Designing a minibinder against a bacterial DUF1330 protein

A lone tyrosine is the only aromatic residue at this largely helical site, among alanines, leucines, glutamines and charged side chains. It belongs to a bacterial DUF1330 domain-containing protein, the target of our 92-residue minibinder. Every structure and binding effect here, however plausible, is computed rather than measured.

The target: MSSAYIIASVTVTNPEQYEDYRRLSTQAMQVHGAEVCVRGGRVEVLEGDWNPGRTVVLKFPTMEAARAFYESAEYQQAKAARLGAAVMRMVCVEGV

The starting binder: GDDDADDAADKLFAKYIVKYVKNNFTVDEIKQFLDLVKKGDKEGIKQLFKDKGVEADDAFVNYMVDSKTPREKKLKKKLIDALKALIKEKKS

Computed backbone of the complex, before any changes:
């Protein structure tokens, strides 16, 4: 079965409130079996006019598991905590 | 147990929504939001948040207004009660 990845580009606009999101989203990741591959590590642009900024990559066993995480009560509570504290672009991508 | 954890989580959701609207909506917009929640008007809610620059997708909005299960009804009631209290607070 193909794995899946949630990939997010984040611009934090209120760091203090964003820490609430980080705490809550960590709990959601643990409950739903997310593997944290990247979480705010250094970004080096190798080519192109694209700098994603703060980057998060989470791995899941399937696309369905990744969607279930995103739609879960645990994650939606975390999302509420980041309202007004970050601008986020997020995709779910099927792996090999 | 699980019911207590669910209740605490639902209170946090309502708390953060109310915090956001308190800080970013006028009292008239809060009244509009309350009316949309009561009606279950998902598209109206999405548009209201979009006008503030917030992307509120289906999963997020469904969590606010769905009321099929006892837990969903309780959460919707918590949100409605909190919005009413916020409106009263801003009038005093």
């Amino acid at each position: 079965m193909s794995s899946a990845y949630i990939i997010a580009s984040v611009t934090v606009t209120n760091p203090e409130q964003y820490e609430d999101y980080r705490r809550l989203s960590t709990q959601a990741m643990q409950v739903h079996g997310a593997e944290v591959c990247v979480r705010g590590g250094r970004v080096e642009v190798l080519e192109g006019d694209w700098n994603p900024g703060r980057t998060v990559v989470l791995k899941f066993p399937t696309m369905e598991a990744a969607r279930a995480f995103y739609e879960s009560a645990e994650y939606q509570q975390a999302k509420a905590a980041r309202l007004g504290a970050a601008v986020m672009r997020m995709v779910c991508v099927e792996g090999v | 147990g699980d019911d207590d954890a669910d209740d605490a989580a639902d209170k946090l959701f309502a708390k953060y929504i109310v915090k956001y609207v308190k800080n970013n909506f006028t009292v008239d917009e809060i009244k509009q939001f309350l009316d949309l929640v009561k009606k279950g008007d998902k598209e109206g809610i999405k548009q209201l948040f979009k006008d503030k620059g917030v992307e509120a997708d289906d999963a997020f909005v469904n969590y606010m207004v769905d009321s099929k299960t006892p837990r969903e009804k309780k959460l919707k009631k918590k949100l409605i009660d909190a919005l009413k209290a916020l409106i009263k607070e801003k009038k005093s």

The binder meets the target through its first and fourth helices and the loop before the fourth. Mutations are always in the binder, and each round builds on the current lead, initially the starting design.

Does putting aspartate in place of Phe13 and threonine in place of Phe60 reduce predicted binding? Yes, drastically. Phe13, in the first helix, lay against the target's Gln76, Gln77 and Ala80; Phe60, in the fourth, covered its Lys79, Ala80 and Leu83. Without them, no reliable bound arrangement emerges. Small polar groups probably cannot replace that nonpolar surface, though we cannot divide the blame.

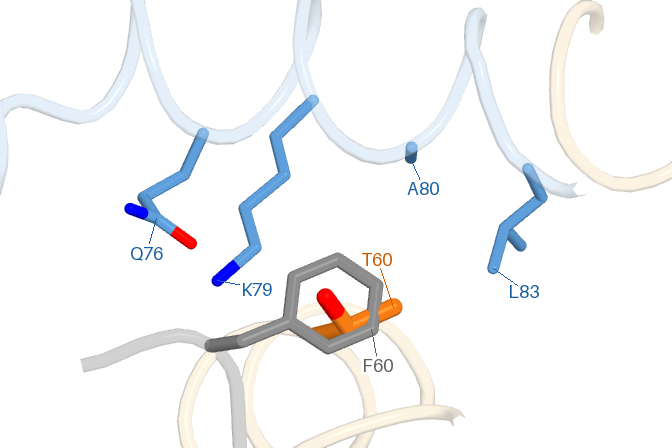
Threonine in place of Phe60 near the target's Gln76, Lys79, Ala80 and Leu83, with the old side chain gray, the new orange and target residues blue. Dashes in these pictures mark polar contacts in a single prediction; the discussion ignores those that don't recur across predictions.

Is a variant with threonine in place of Leu12 and serine in place of Asp57 a stronger binder? Yes, it is predicted to be stronger. Position 12, in the first helix, leaves the target's Leu24 to hydrogen-bond with its Gln77. In the loop, Ser57 gives up a salt bridge to the target's Lys79 but keeps the hydrogen bond to Tyr70 and now nestles against it. Short hydroxyl side chains may suit these polar partners. The pair becomes the current lead.

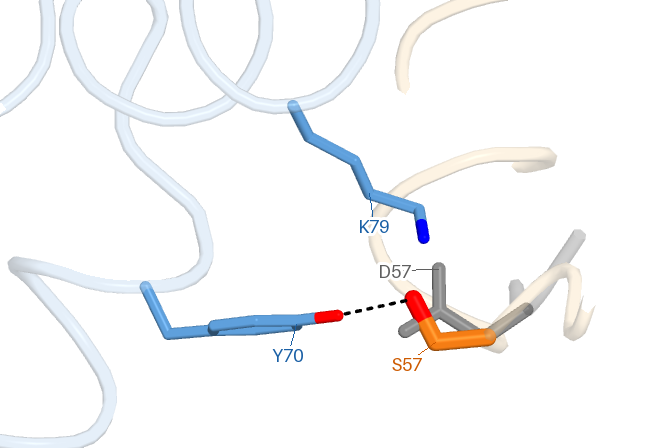
Serine in place of Asp57, with the target's Tyr70 and Lys79.

How does glutamine in place of Lys19 alter the interaction? The modelled interaction is diminished. This first-helix lysine only grazed the target's Gln17, whereas glutamine hydrogen-bonds to it. The contacts do not explain the decline, and we keep lysine.

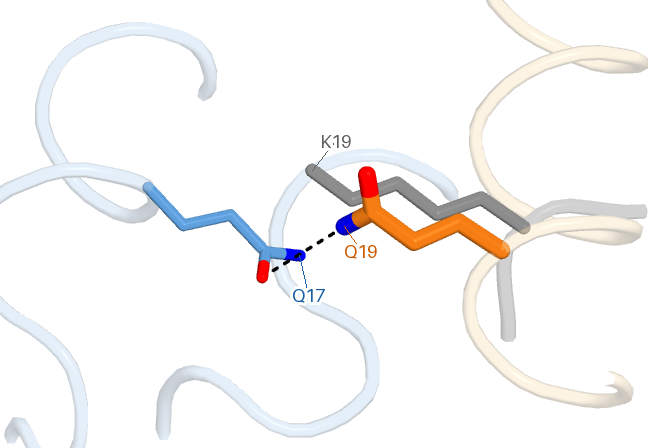
Glutamine in place of Lys19, with the target's Gln17.

How does the design fare with serine in place of Thr12 and methionine in place of Tyr16? It fares worse in the prediction. Serine preserves the contacts with the target's Gln77. Methionine, in the same helix, still covers the target's Ala80 and Ala81 but exchanges Asp20 for Leu24, and the binder's Tyr20 loses the target's Gly84. Losing the flat ring or threonine's methyl group could be responsible; neither mutation stays.

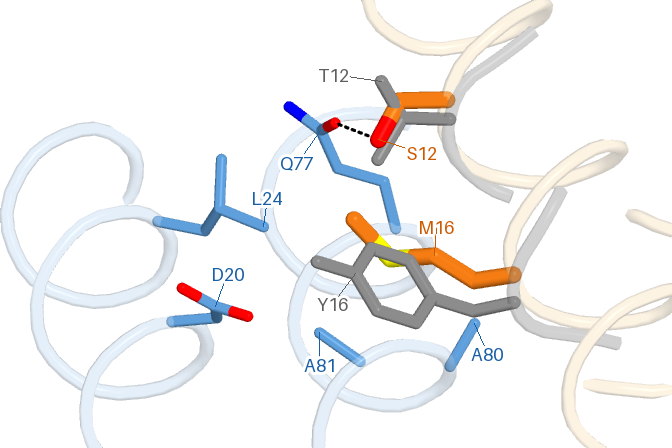
Methionine in place of Tyr16 and serine in place of Thr12, with the target's Asp20, Leu24, Gln77, Ala80 and Ala81.

Is arginine in place of Ala59 likely to make the binder stickier? No, it is expected to be far less sticky. This fourth-helix alanine sat against the target's Tyr70 and Glu71. Arginine leaves Tyr70 and stretches along Glu71, Ala73 and Gln76, while the binder's Ala9 and Thr12 lose packing despite new hydrogen bonds elsewhere. The long side chain seems to disturb a close fit, so alanine remains.

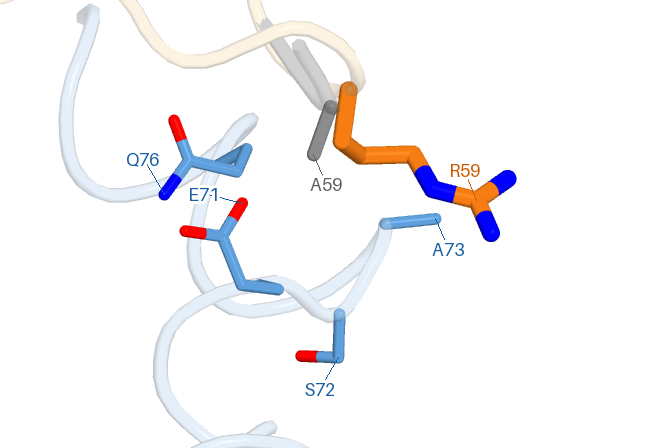
Arginine in place of Ala59 near the target's Glu71, Ala73 and Gln76, with the old binder laid onto the new pose.

Does isoleucine in place of Ala9 reduce binding? No, it increases predicted binding. Alanine, in the first helix, touched the target's Ala73 and Gln77; isoleucine retains both and reaches Glu74. Its branched hydrocarbon probably fills spare room, for even polar residues offer nonpolar stems to lean on. This becomes the current lead.

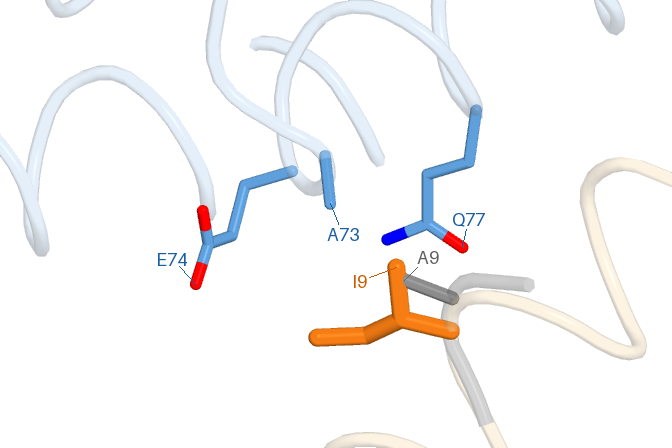
Isoleucine in place of Ala9, with the target's Ala73, Glu74 and Gln77.

Is the binder stronger with arginine in place of both Ile9 and Lys19, and methionine in place of Ala59? No, it is computed to be much weaker. The binder shifts: Arg9 merely brushes the target's Gln77, Met59 trades its Tyr70 and Glu71 for Ala73 and Gln76, and Arg19 hydrogen-bonds to its Gln17. The bond from the binder's Ser57 to the target's Tyr70 disappears too. Lost packing at 9 and crowding at 59 are both plausible causes, and all three mutations are dropped.

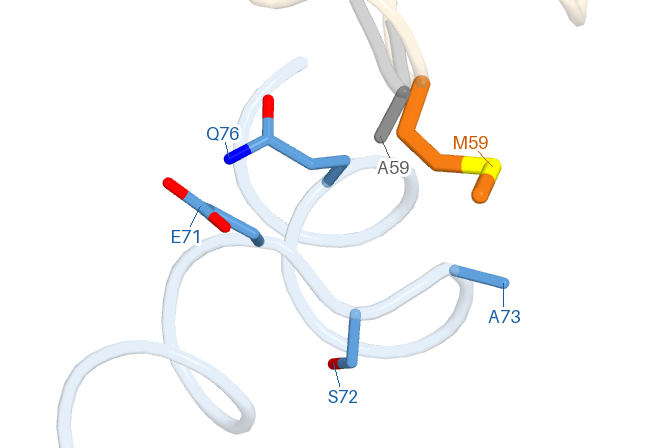
Methionine in place of Ala59 near the target's Glu71, Ala73 and Gln76, with the old binder overlaid on the new pose.

What does phenylalanine in place of Tyr16 do to the interaction? It leaves the predicted interaction essentially unaltered. The hydrogen bond to the target's Asp20 goes, but the ring still rests on Asp20, Ala80 and Ala81. The hydroxyl appears dispensable, though with nothing gained, tyrosine stays.

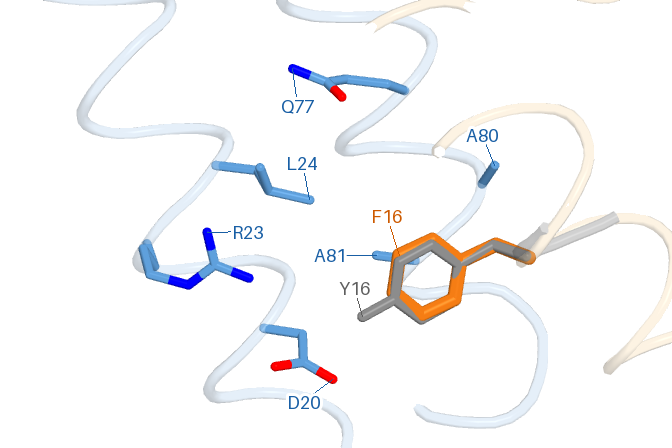
Phenylalanine in place of Tyr16, with target residues including Asp20, Ala80 and Ala81.

How do we fare with leucine in place of Ile17, aspartate in place of Ser57 and arginine in place of Lys74? About equally, by prediction. Ile17, in the first helix, pressed on the target's Ala80; leucine only skims Ala80 and Leu83. Asp57 holds the target's Tyr70 and restores the Lys79 salt bridge, while the binder's position 74, in its fifth helix, has no lasting contact either way. This hints that Thr12 drove the second round's gain, without isolating it. The current lead stands.

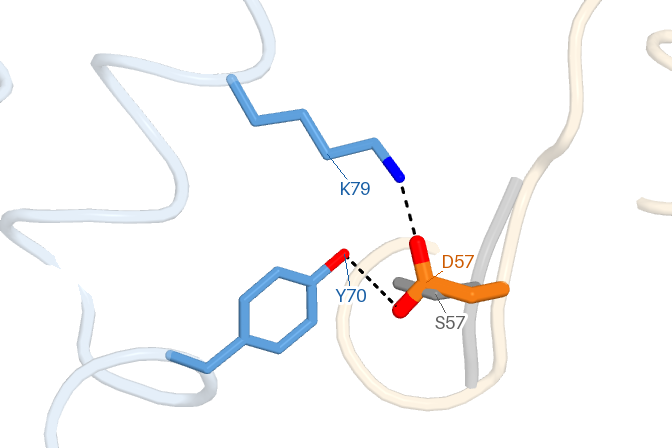
Aspartate in place of Ser57, with the target's Tyr70 and Lys79.

Is phenylalanine in place of Ala59 likely to add stickiness? No, the predicted grip is far poorer. The ring touches the target's Tyr70 and Glu71, as alanine did, but the neighbours suffer. The binder's Ser57 no longer packs against Tyr70, and its Glu55 and Phe60 lose backbone hydrogen bonds to the target's Lys79 and Gln76. Since arginine also did badly, size is the likely problem. We keep alanine.

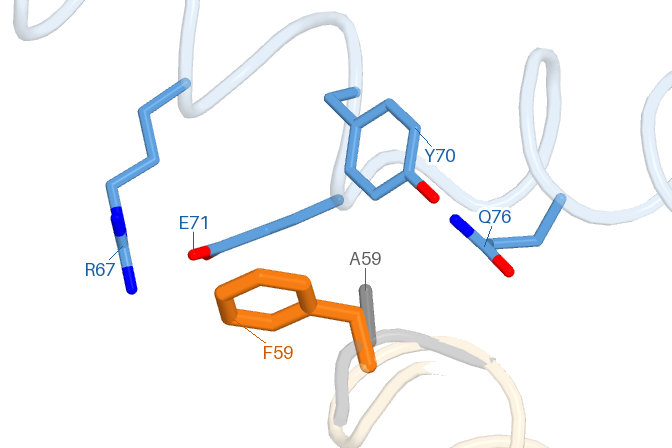
Phenylalanine in place of Ala59, with the target's Arg67, Tyr70, Glu71 and Gln76.

Does leucine in place of Thr12, with glutamine in place of Ile17, reduce binding? Yes, modelled binding falls sharply. Leu12 turns from the target's Gln77 back to Leu24, and the new glutamine scarcely reaches its Ala80 and Leu83. The binder moves, pulling its Ile9 off the target's Ala73 and Glu74. Either mutation might unseat the first helix, and neither is kept.

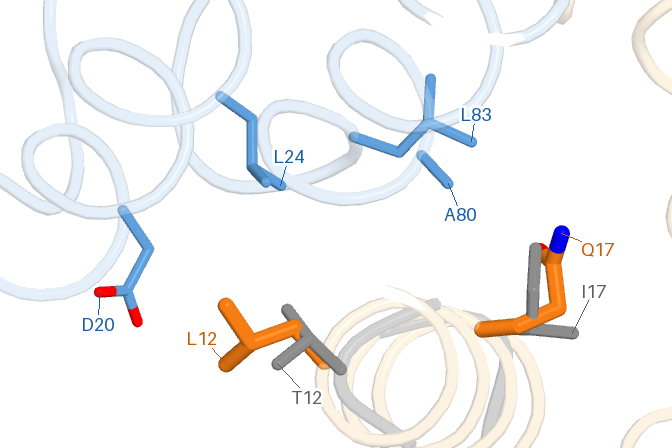
Leucine in place of Thr12 and glutamine in place of Ile17 near the target's Asp20, Leu24, Ala80 and Leu83, with the old binder laid onto the new pose.

Do tyrosine in place of Ala5, phenylalanine in place of Tyr16 and aspartate in place of Glu55 make a stronger binder? Yes, stronger in the model. Ala5, early in the first helix, had no stable partner; tyrosine lies against the target's Glu74 and hydrogen-bonds to it. Phe16 keeps its packing without the hydroxyl, and Asp55, in the loop, preserves the backbone bond to the target's Lys79. Tyr5 is the likeliest contributor, though untested alone. All three enter the current lead.

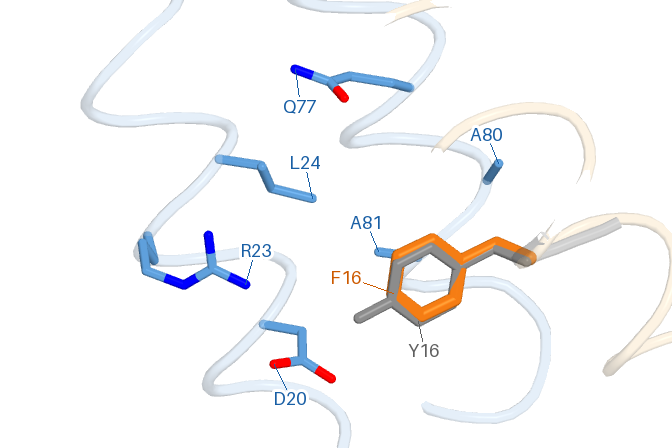
Phenylalanine in place of Tyr16, beside target residues including Asp20, Ala80 and Ala81.

How does arginine in place of Lys74, by itself, alter the interaction? The computed interaction is about the same. Neither side chain at this binder position engages the target consistently, and the charge is conserved. Lysine stays.

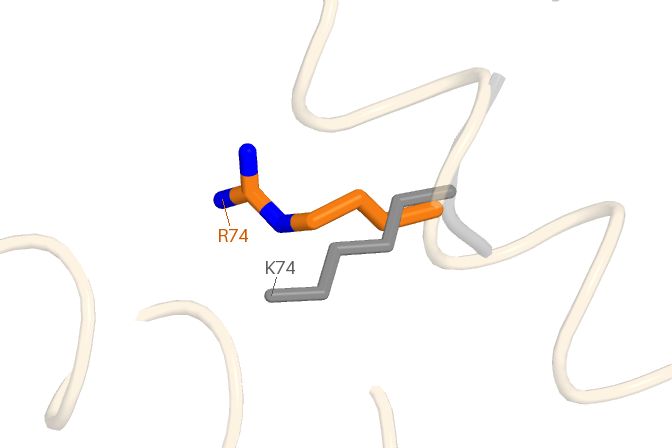
Arginine in place of Lys74, with no target residue close enough to draw.

How does a variant with tyrosine in place of Phe16 and arginine in place of Ala56 fare? It is predicted to fare worse. Tyr16 regains its bond to the target's Asp20, and position 56, a loop residue previously without steady contact, makes a backbone bond to its Lys79. However, the binder's Ser57 and Ala59 both lose the target's Tyr70. Because the two rings were equivalent earlier, suspicion falls on arginine disturbing the loop. Both mutations are set aside.

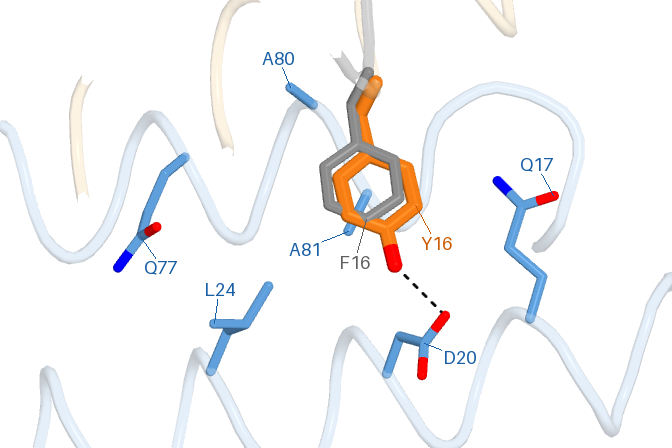
Tyrosine in place of Phe16, with target residues including Asp20, Ala80 and Ala81.

Is leucine in place of Ile17 alone likely to make the binder stickier? No, predicted stickiness is little changed. Contact with the target's Ala80 loosens, while the binder's Ala56 gains a backbone bond to the target's Lys79 and its Phe60 settles against Gln76. These small differences may cancel, and isoleucine remains.

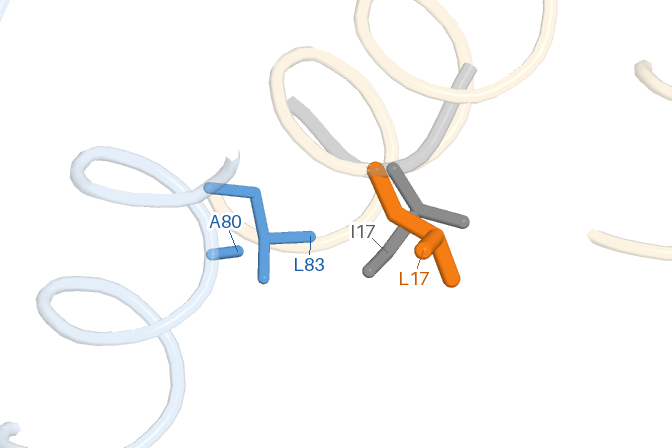
Leucine in place of Ile17, with the target's Ala80 and Leu83.

Does combining glutamine in place of Asp2, leucine in place of Ile17 and threonine in place of Ser67 reduce binding? No, predicted binding holds. Position 2, in the first helix, and position 67, in a loop, have no persistent partners before or after, and leucine again sits lightly on the target's Ala80 and Leu83. We keep the current lead.

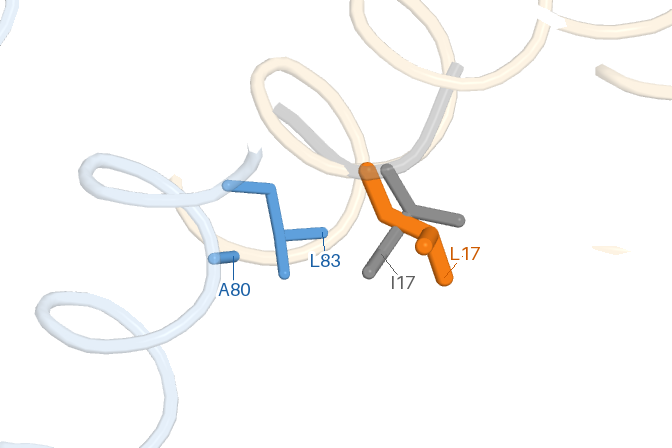
Leucine in place of Ile17, beside the target's Ala80 and Leu83.

Is the variant with glycine in place of Asp51 a stronger binder? No, it is modelled as roughly equivalent. Neither residue at this third-helix position maintains contact with the target, which probably explains the indifference. Aspartate stays.

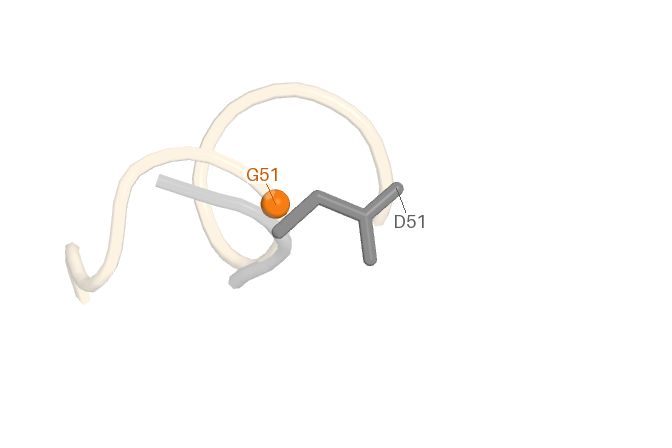
Glycine in place of Asp51, with no target residue near enough to draw.

The best design, then, comes from round twelve and carries Tyr5, Ile9, Thr12, Phe16, Asp55 and Ser57. It is predicted to bind far better than the start, with a confidently modelled interface.

Its sequence: GDDDYDDAIDKTFAKFIVKYVKNNFTVDEIKQFLDLVKKGDKEGIKQLFKDKGVDASDAFVNYMVDSKTPREKKLKKKLIDALKALIKEKKS

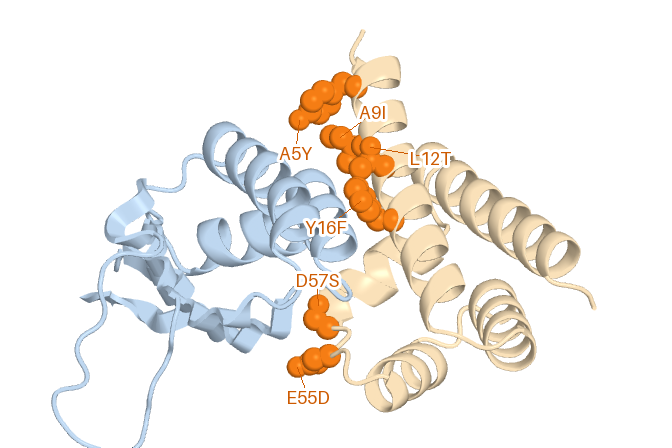
The final complex, with the target pale blue, the binder pale orange and side chains that differ from the start as orange spheres.

So what does this target want? The predictions favor a nonpolar core around its Ala80, supplied by the binder's Phe13, Phe60, either aromatic ring tried at 16, and isoleucine or leucine at 17. The binder's Tyr20 and Val54 cover the target's Leu83, and its Tyr63 rests on Ala73 and Gln76, although these three were never varied. Along the first helix, the predictions favor isoleucine at 9 and, less certainly, threonine at 12 and tyrosine at 5, facing the target's Ala73, Glu74 and Gln77. Beside the target's Tyr70, they favor a short hydrogen-bonding residue at 57, serine or aspartate, and a small alanine at 59.

They argue against bulk at 59, glutamine at 19, replacing both core phenylalanines with polar residues, and probably arginine at 9 or 56. An extra hydrogen bond seems a poor bargain when it costs the close packing around it.